Biochemist: The target is an integrase SAM-like N-terminal domain-containing protein from Gammaproteobacteria, possibly just one domain of it. Where does our nanobody sit?

Structural biologist: On a surface of helices and loops that includes the target's N-terminus. Every structure and outcome we discuss is a computational prediction, not a measurement.

Biochemist: Here is the target: MSTAVALDECQPGLSVDLAEAVKHQHLSARTIHTYQHWITQYLAYYDLRSPRYLSESNVKEFLRYLVKNMSLSRARLNQAREALLFLYEKVLKKPLKRTEIVPKDS

And the starting nanobody, 118 residues long: EVQLVESGGGLVQPGGSLRLSCAASGFSIGFRAMSWVRQAPGKGLEWIGRINIFGTTDYNPSLQSLVTISRDNSKNTLYLQMNSLRAEDTATYYCARNKGHTYLMLYWGQGTTVTVSS

Here is the predicted structure of the unmutated complex.
């Protein structure tokens, strides 16, 4: 099953919006695939609910879950955070405050 | 329409093995957490285990050594492998779709019956 199908289940047109955002940002293929992975995992975590109903607190909860349950390296966690910032800033046009979504420094 | 259909149940001798299947339609199992649950005759529901959206499994500690949950996203099918079956494993086995990352089960199959008997 393609990522595009999952994104459009969340919100019609989301896969197109993502594609347009990645095109405008001139992202590498590796970065695009990393962002698609984390964005879809985030939305699946919330039952493929439309991201327009999700906010900073939802992003923080997801990142905290990854830390607690997945033993991610700091680099992988940063990739997840940057993918979600991209989703909100460039795809949804609803910028998040970085300080609000970063787990307290440890 | 979300639909879950279990299969693979039947009569099996003690010590035997059995693999149950759960065919999903109306959604992609690769983006959902899924559980197996069983109910022995006259008993309550017993959670067996779950596979989360990342493919990571967790199990009821009392069953952990006897069961393995897997999935095939290309066939949209969830599996339960059971080994070293005993009479007490006689039950109706259900697959269920969890709500997001939680253990709340919102959609259930109709079940498949496993009977372990000589």

Numbering is sequential along each chain, with no antibody scheme. What touches what?

Structural biologist: In the binder's CDR1, Ser28 and Phe31 lie against the target's N-terminal region, and Arg32 pairs with target Glu9 and Asp47. In CDR2, Ile53 and Phe54 rest around target Gln41. In CDR3, Gly100 and His101 hydrogen-bond to target Asp47 and Tyr45, respectively. This design is our reference until a variant outranks it.

Biochemist: Hypothetically, would Phe31Leu make binding worse or better?

Structural biologist: Worse, by prediction. The binder's Phe31 ring lies against target Met1, Ala6, Thr40 and Ala44, whereas the variant cannot be placed reliably. Leucine is also hydrophobic, so I infer that the ring's size or flatness matters.

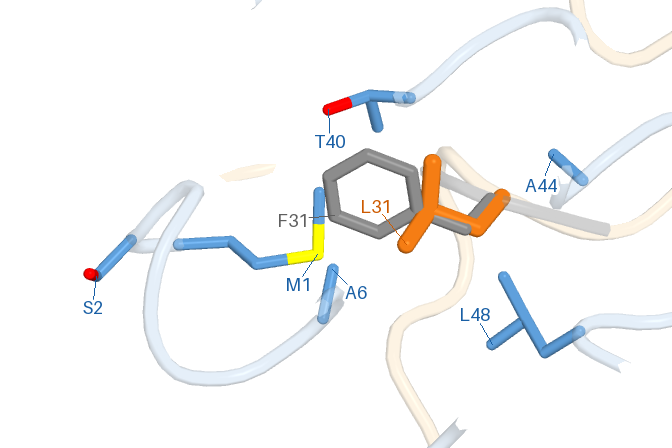
Phe31Leu near target Met1, Ala6, Thr40 and Ala44, with the old side chain gray, the new one orange and target residues blue. The close-ups each come from a single predicted structure, whose polar contacts are dashed; the text counts only contacts that most of the models share.

Biochemist: True or false: Ser28Phe, Asn98Arg and His101Leu together would cost some binding.

Structural biologist: True, a loss is predicted. Binder Ser28 contacts target Met1, Asn98 grazes target Asp47, and His101 bonds to target Tyr45 through both backbone and side chain. Leucine cannot make that side-chain bond, but with three mutations and no dependable pose, I cannot assign blame.

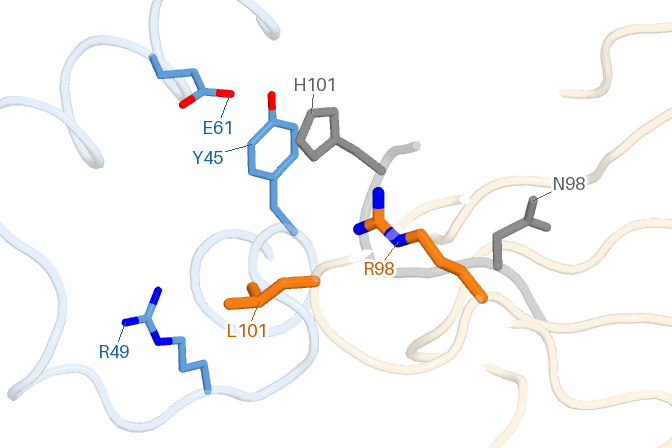
His101Leu and Asn98Arg, laid onto the reference pose, with target Tyr45, Arg49 and Glu61.

Biochemist: Is combining Arg32Tyr, Phe54Asn and His101Met likely to be harmful?

Structural biologist: Yes, harm is predicted. The binder gives up the charge that pairs with target Glu9 and Asp47, the ring that meets target Gln41, Tyr65, Leu66 and Met70, and the imidazole beside target Tyr45. Any of these could matter, and the new contacts are uncertain.

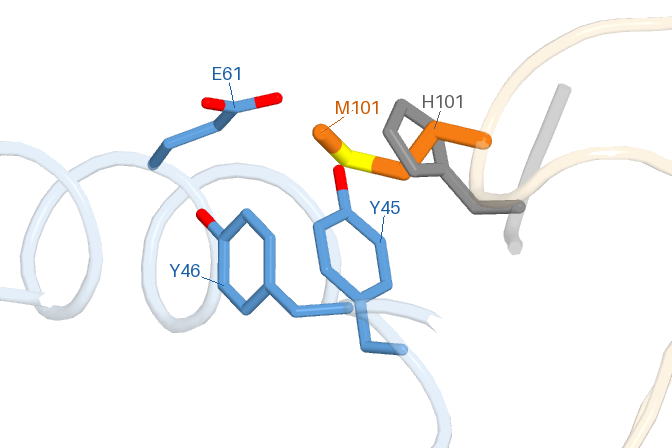
His101Met, laid onto the reference pose, with target Tyr45, Tyr46 and Glu61.

Biochemist: Can you tell me whether Arg32Lys damages the interface?

Structural biologist: Yes, binding is expected to suffer. Binder Arg32 forms salt bridges with target Glu9 and Asp47, bonds to the Asp47 backbone and leans on target Leu48. Lysine keeps the charge yet yields no trustworthy pose, suggesting that the site needs arginine's broad guanidinium group, which donates hydrogen bonds in several directions.

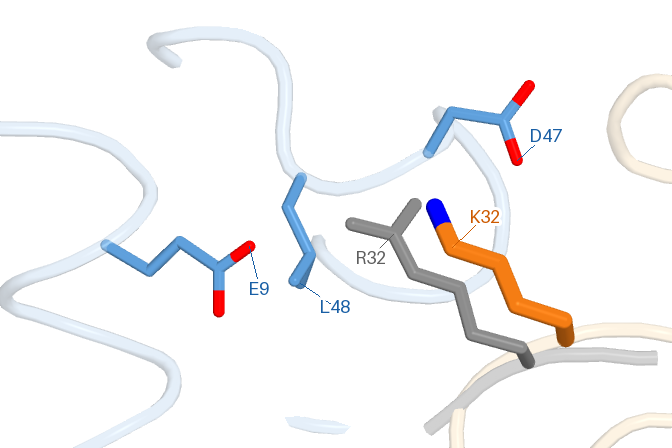
Arg32Lys with target Glu9, Asp47 and Leu48.

Biochemist: Does Arg32Met improve binding, or is it a liability?

Structural biologist: It's a predicted liability. Methionine resembles arginine's long aliphatic stem but offers no charge to the target's two carboxylates. Its placement is unresolved, and the stem alone is presumably insufficient.

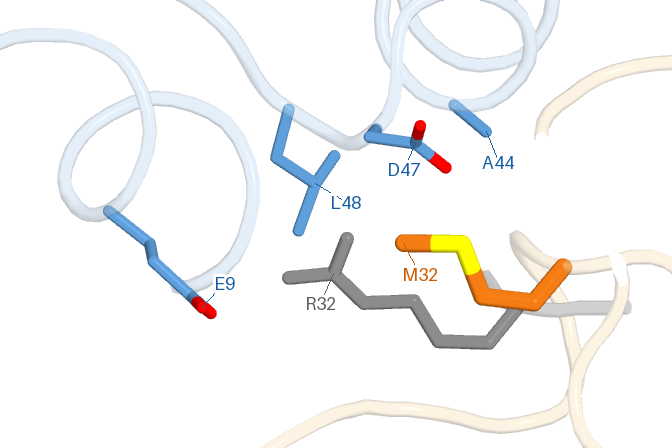
Arg32Met with target Glu9, Ala44, Asp47 and Leu48.

Biochemist: How would you describe the impact of Arg32Gly?

Structural biologist: Negative, according to the prediction. Glycine has no side chain for the salt bridges or for packing against target Leu48, and it may loosen CDR1 as well. No clear binding arrangement emerges.

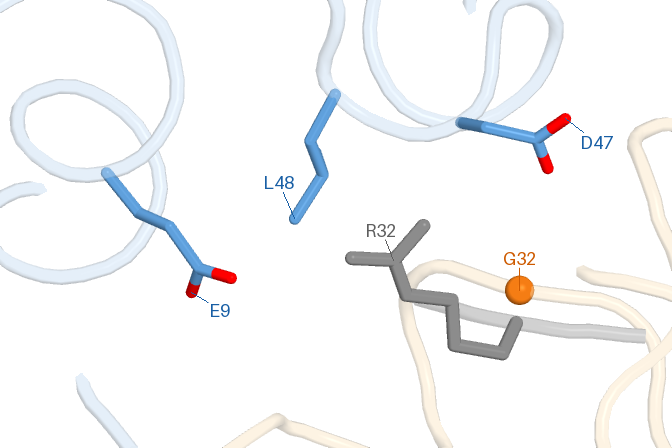
Arg32Gly with target Glu9, Asp47 and Leu48.

Biochemist: Would Ser28Asp, Phe31Arg and Phe54Ile together make binding worse or better?

Structural biologist: Worse, as modelled. Two charges arrive where the binder meets largely nonpolar target residues such as Met1 and Ala6, and a smaller, branched side chain replaces the ring beside target Leu66 and Met70. Each is a plausible cost, but the pose is uncertain and the effects cannot be separated.

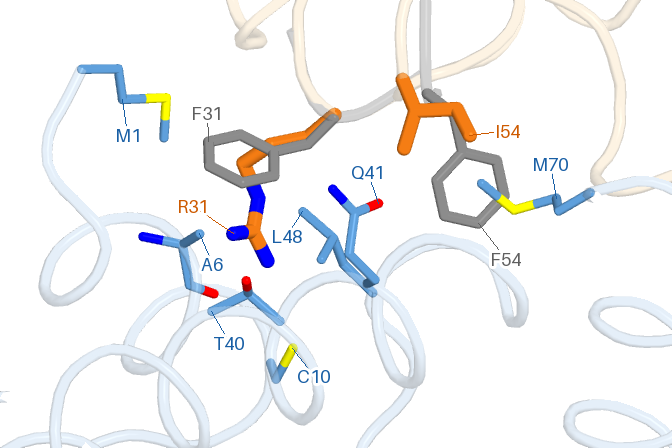
Phe54Ile and Phe31Arg, laid onto the reference pose, with target Met1, Ala6, Thr40, Gln41 and Met70.

Biochemist: True or false: Arg32His, Asn52Phe and His101Ile would sacrifice some binding.

Structural biologist: True, predicted binding falls. Histidine is shorter than arginine and mostly neutral, so it probably serves target Glu9 and Asp47 poorly. Binder Asn52, which only brushes target Tyr65, becomes bulky, and isoleucine lacks a polar group for target Tyr45. With no reliable pose, the cause stays open. The starting design remains the reference.

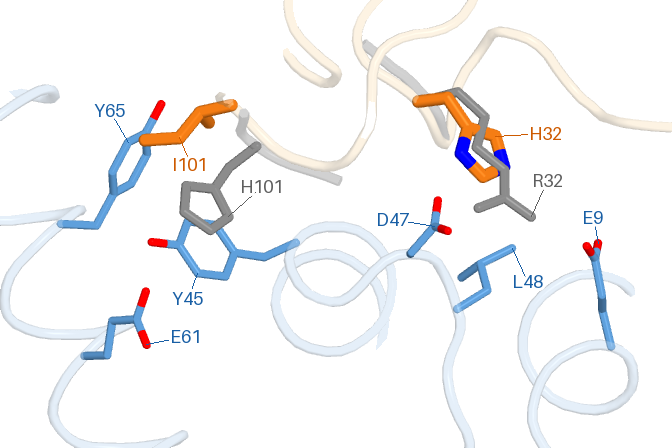
His101Ile and Arg32His, laid onto the reference pose, with target Glu9, Tyr45, Asp47 and Tyr65.

Biochemist: Is Ser28Ile likely to be harmful to binding?

Structural biologist: No, it is predicted to be beneficial. Serine contacts only target Met1, while isoleucine also reaches target Val5, and the binder's framework Asn73 now settles against Met1. A larger hydrophobic side chain probably covers this nonpolar patch better. Ser28Ile is carried into the new reference.

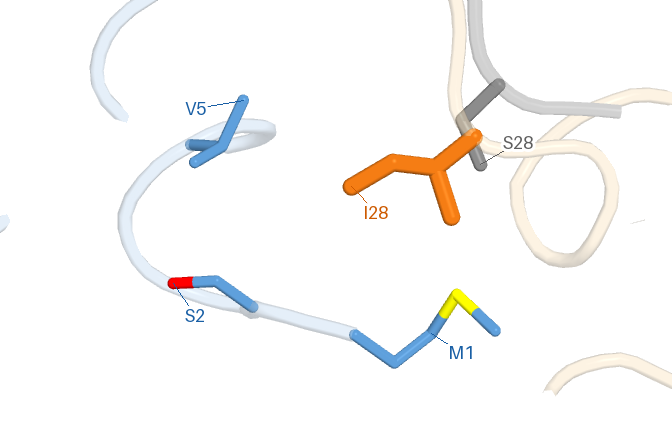
Ser28Ile with target Met1, Ser2 and Val5.

Biochemist: Can you tell me whether Arg32Tyr by itself damages that interface?

Structural biologist: Yes, computed binding suffers badly. The reference arginine still bridges target Glu9 and Asp47, while the variant finds no convincing fit. Tyrosine can donate a hydrogen bond, but an uncharged ring is probably a poor partner for two acids.

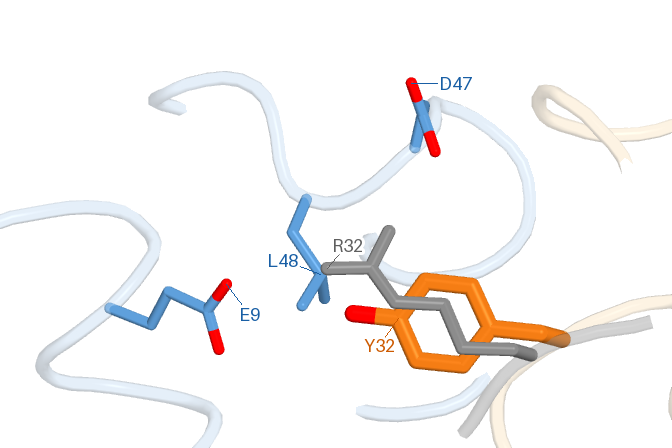
Arg32Tyr with target Glu9, Asp47 and Leu48.

Biochemist: Does Lys99His improve binding, or is it a liability?

Structural biologist: Neither; it's predicted to be about neutral. Binder Lys99 hardly reaches target Asp47, whereas histidine rests against it, and binder Ile28 picks up target Ser2. Extra contact does not guarantee a better design, and the reference keeps lysine.

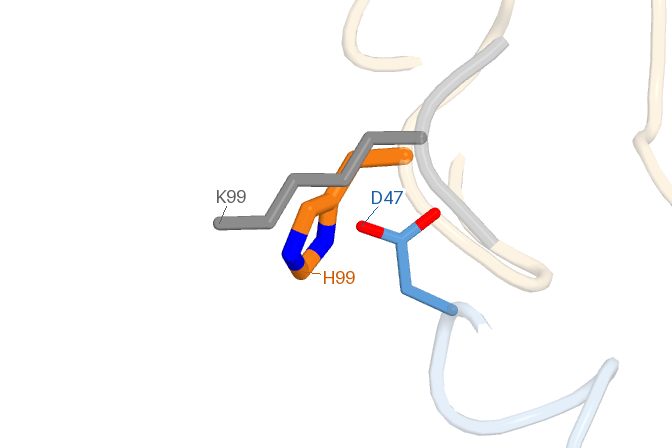
Lys99His with target Asp47.

Biochemist: How would you describe the impact of Phe54Leu?

Structural biologist: Strongly negative, in the prediction. Binder Phe54 nestles among target Gln41, Phe62, Tyr65, Leu66 and Met70, a mostly hydrophobic and partly aromatic patch. The variant has no settled pose, and I infer that leucine cannot fill this space as the ring does.

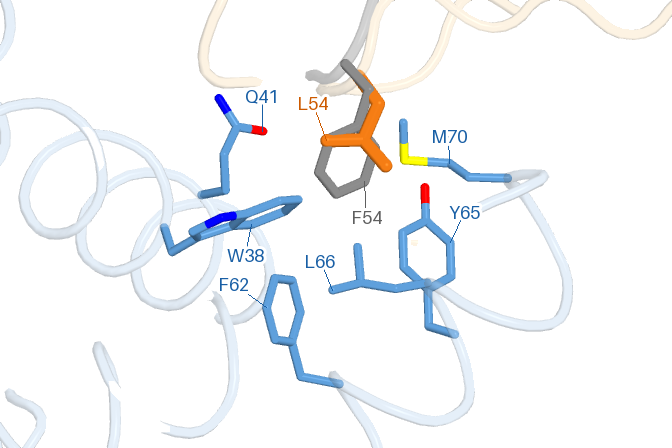
Phe54Leu with target Gln41, Phe62, Tyr65, Leu66 and Met70.

Biochemist: Hypothetically, would Gly30Glu make binding worse or better?

Structural biologist: Better, as computed. Binder Gly30 has no steady partner, glutamate merely skims target Ser2, and binder Asn73 loses its contact with target Met1. These contacts don't explain the gain. The reference now carries Ser28Ile and Gly30Glu.

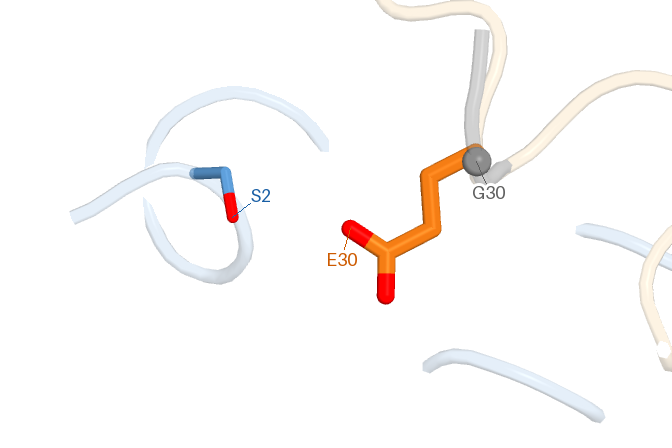
Gly30Glu with target Ser2.

Biochemist: True or false: Phe31Thr, Asn98His and Lys99His would cost some binding.

Structural biologist: True, and the predicted loss is large. Binder Phe31 here contacts target Ser2, Ala6 and Thr40, while Asn98 and Lys99 only graze target Asp47. The variant cannot be positioned with confidence. Given Phe31Leu, I suspect the missing ring, though this combination doesn't isolate it.

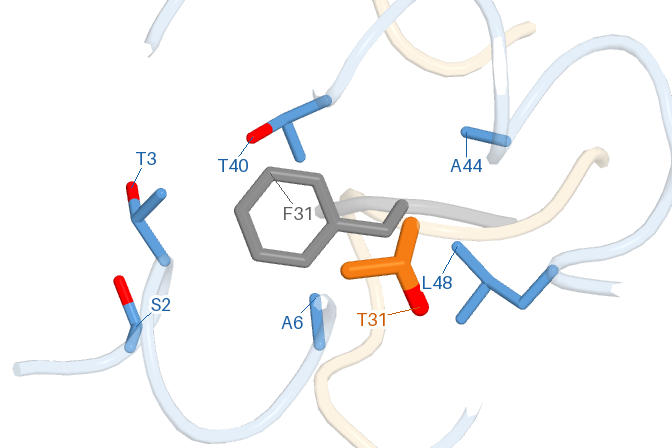
Phe31Thr, laid onto the reference pose, with target Ser2, Thr3, Ala6 and Thr40.

Biochemist: Are Asn52Trp, Phe54Tyr and Asn98Arg together likely to be harmful?

Structural biologist: Yes, they are expected to be very harmful. Tryptophan adds bulk near target Tyr65, tyrosine brings a hydroxyl to the patch around target Phe62 and Met70, and arginine lengthens a side chain near target Asp47. Crowding is plausible, but there is no firm pose to show it. The reference stands.

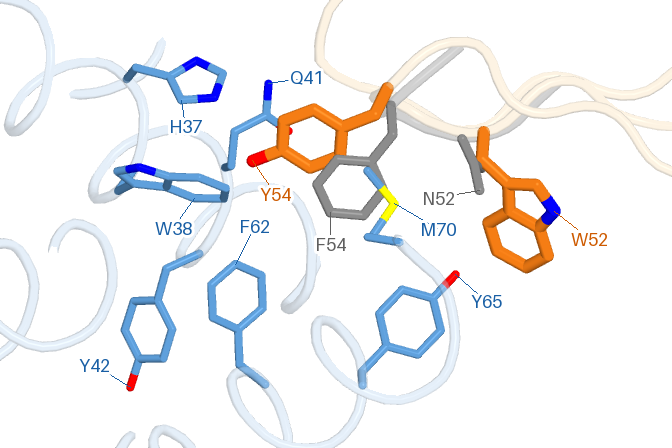
Phe54Tyr and Asn52Trp, laid onto the reference pose, with target Gln41, Phe62, Tyr65 and Met70.

Biochemist: Can you tell me whether Glu30Gly, Lys99Tyr and His101Asn together damage the interface?

Structural biologist: No, they are predicted to benefit binding greatly. Binder Asn101 keeps histidine's backbone hydrogen bond and packing with target Tyr45, and adds a hydrogen bond to target Tyr65. Binder Tyr99 lies against target Asp47, which lysine scarcely reaches, while restoring Gly30 gives up only a faint touch on target Ser2. This comparison cannot divide the credit. All three mutations enter the reference.

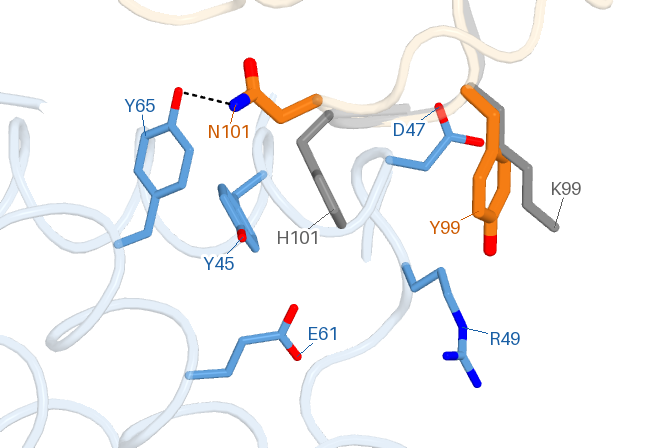
His101Asn and Lys99Tyr with target Tyr45, Asp47 and Tyr65.

Biochemist: Does Asn101His alone improve binding, or is it a liability?

Structural biologist: It's a liability in the prediction. Histidine preserves the backbone bond and packing with target Tyr45, but the hydrogen bond to target Tyr65 disappears. This isolates a contribution from asparagine, probably because its amide suits the geometry of that bond. The reference keeps Asn101.

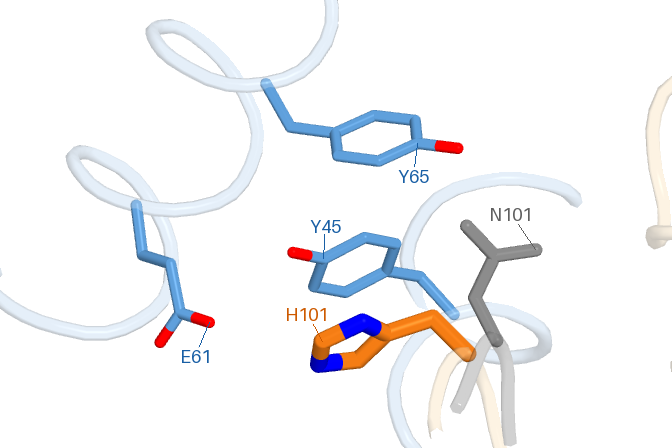
Asn101His with target Tyr45, Glu61 and Tyr65.

Biochemist: Which design ranks highest overall?

Structural biologist: The one that differs from the start by Ser28Ile, Lys99Tyr and His101Asn. It is predicted to bind far better than the start, with a confidently modelled interface.

Its sequence is: EVQLVESGGGLVQPGGSLRLSCAASGFIIGFRAMSWVRQAPGKGLEWIGRINIFGTTDYNPSLQSLVTISRDNSKNTLYLQMNSLRAEDTATYYCARNYGNTYLMLYWGQGTTVTVSS

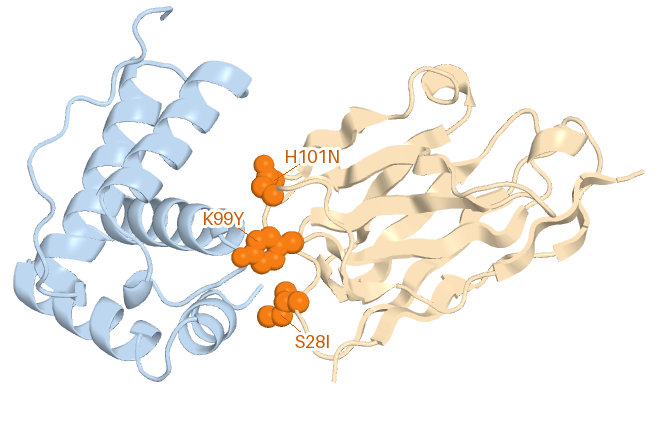
The final complex, with the target pale blue, the binder pale orange, and the side chains from Ser28Ile, Lys99Tyr and His101Asn as orange spheres.

Biochemist: So what does this target want from a binder?

Structural biologist: The predictions favor arginine at binder position 32, bridging target Glu9 and Asp47, and two phenylalanines: Phe31 against target Ala6 and Thr40, and Phe54 among target Phe62, Tyr65, Leu66 and Met70. They also favor hydrophobic isoleucine at 28 for target Met1 and Val5, and asparagine at 101 to link target Tyr45 and Tyr65.

Binder Tyr99 fits beside target Asp47, though its own contribution is unknown, and Glu30 helps in one background but is absent from the best design. Binder Ile53 and Gly100 supply packing and a backbone bond, with no alternatives compared. Above all, the predictions argue against replacing Arg32, even with lysine, or trading either phenylalanine for a smaller aliphatic side chain.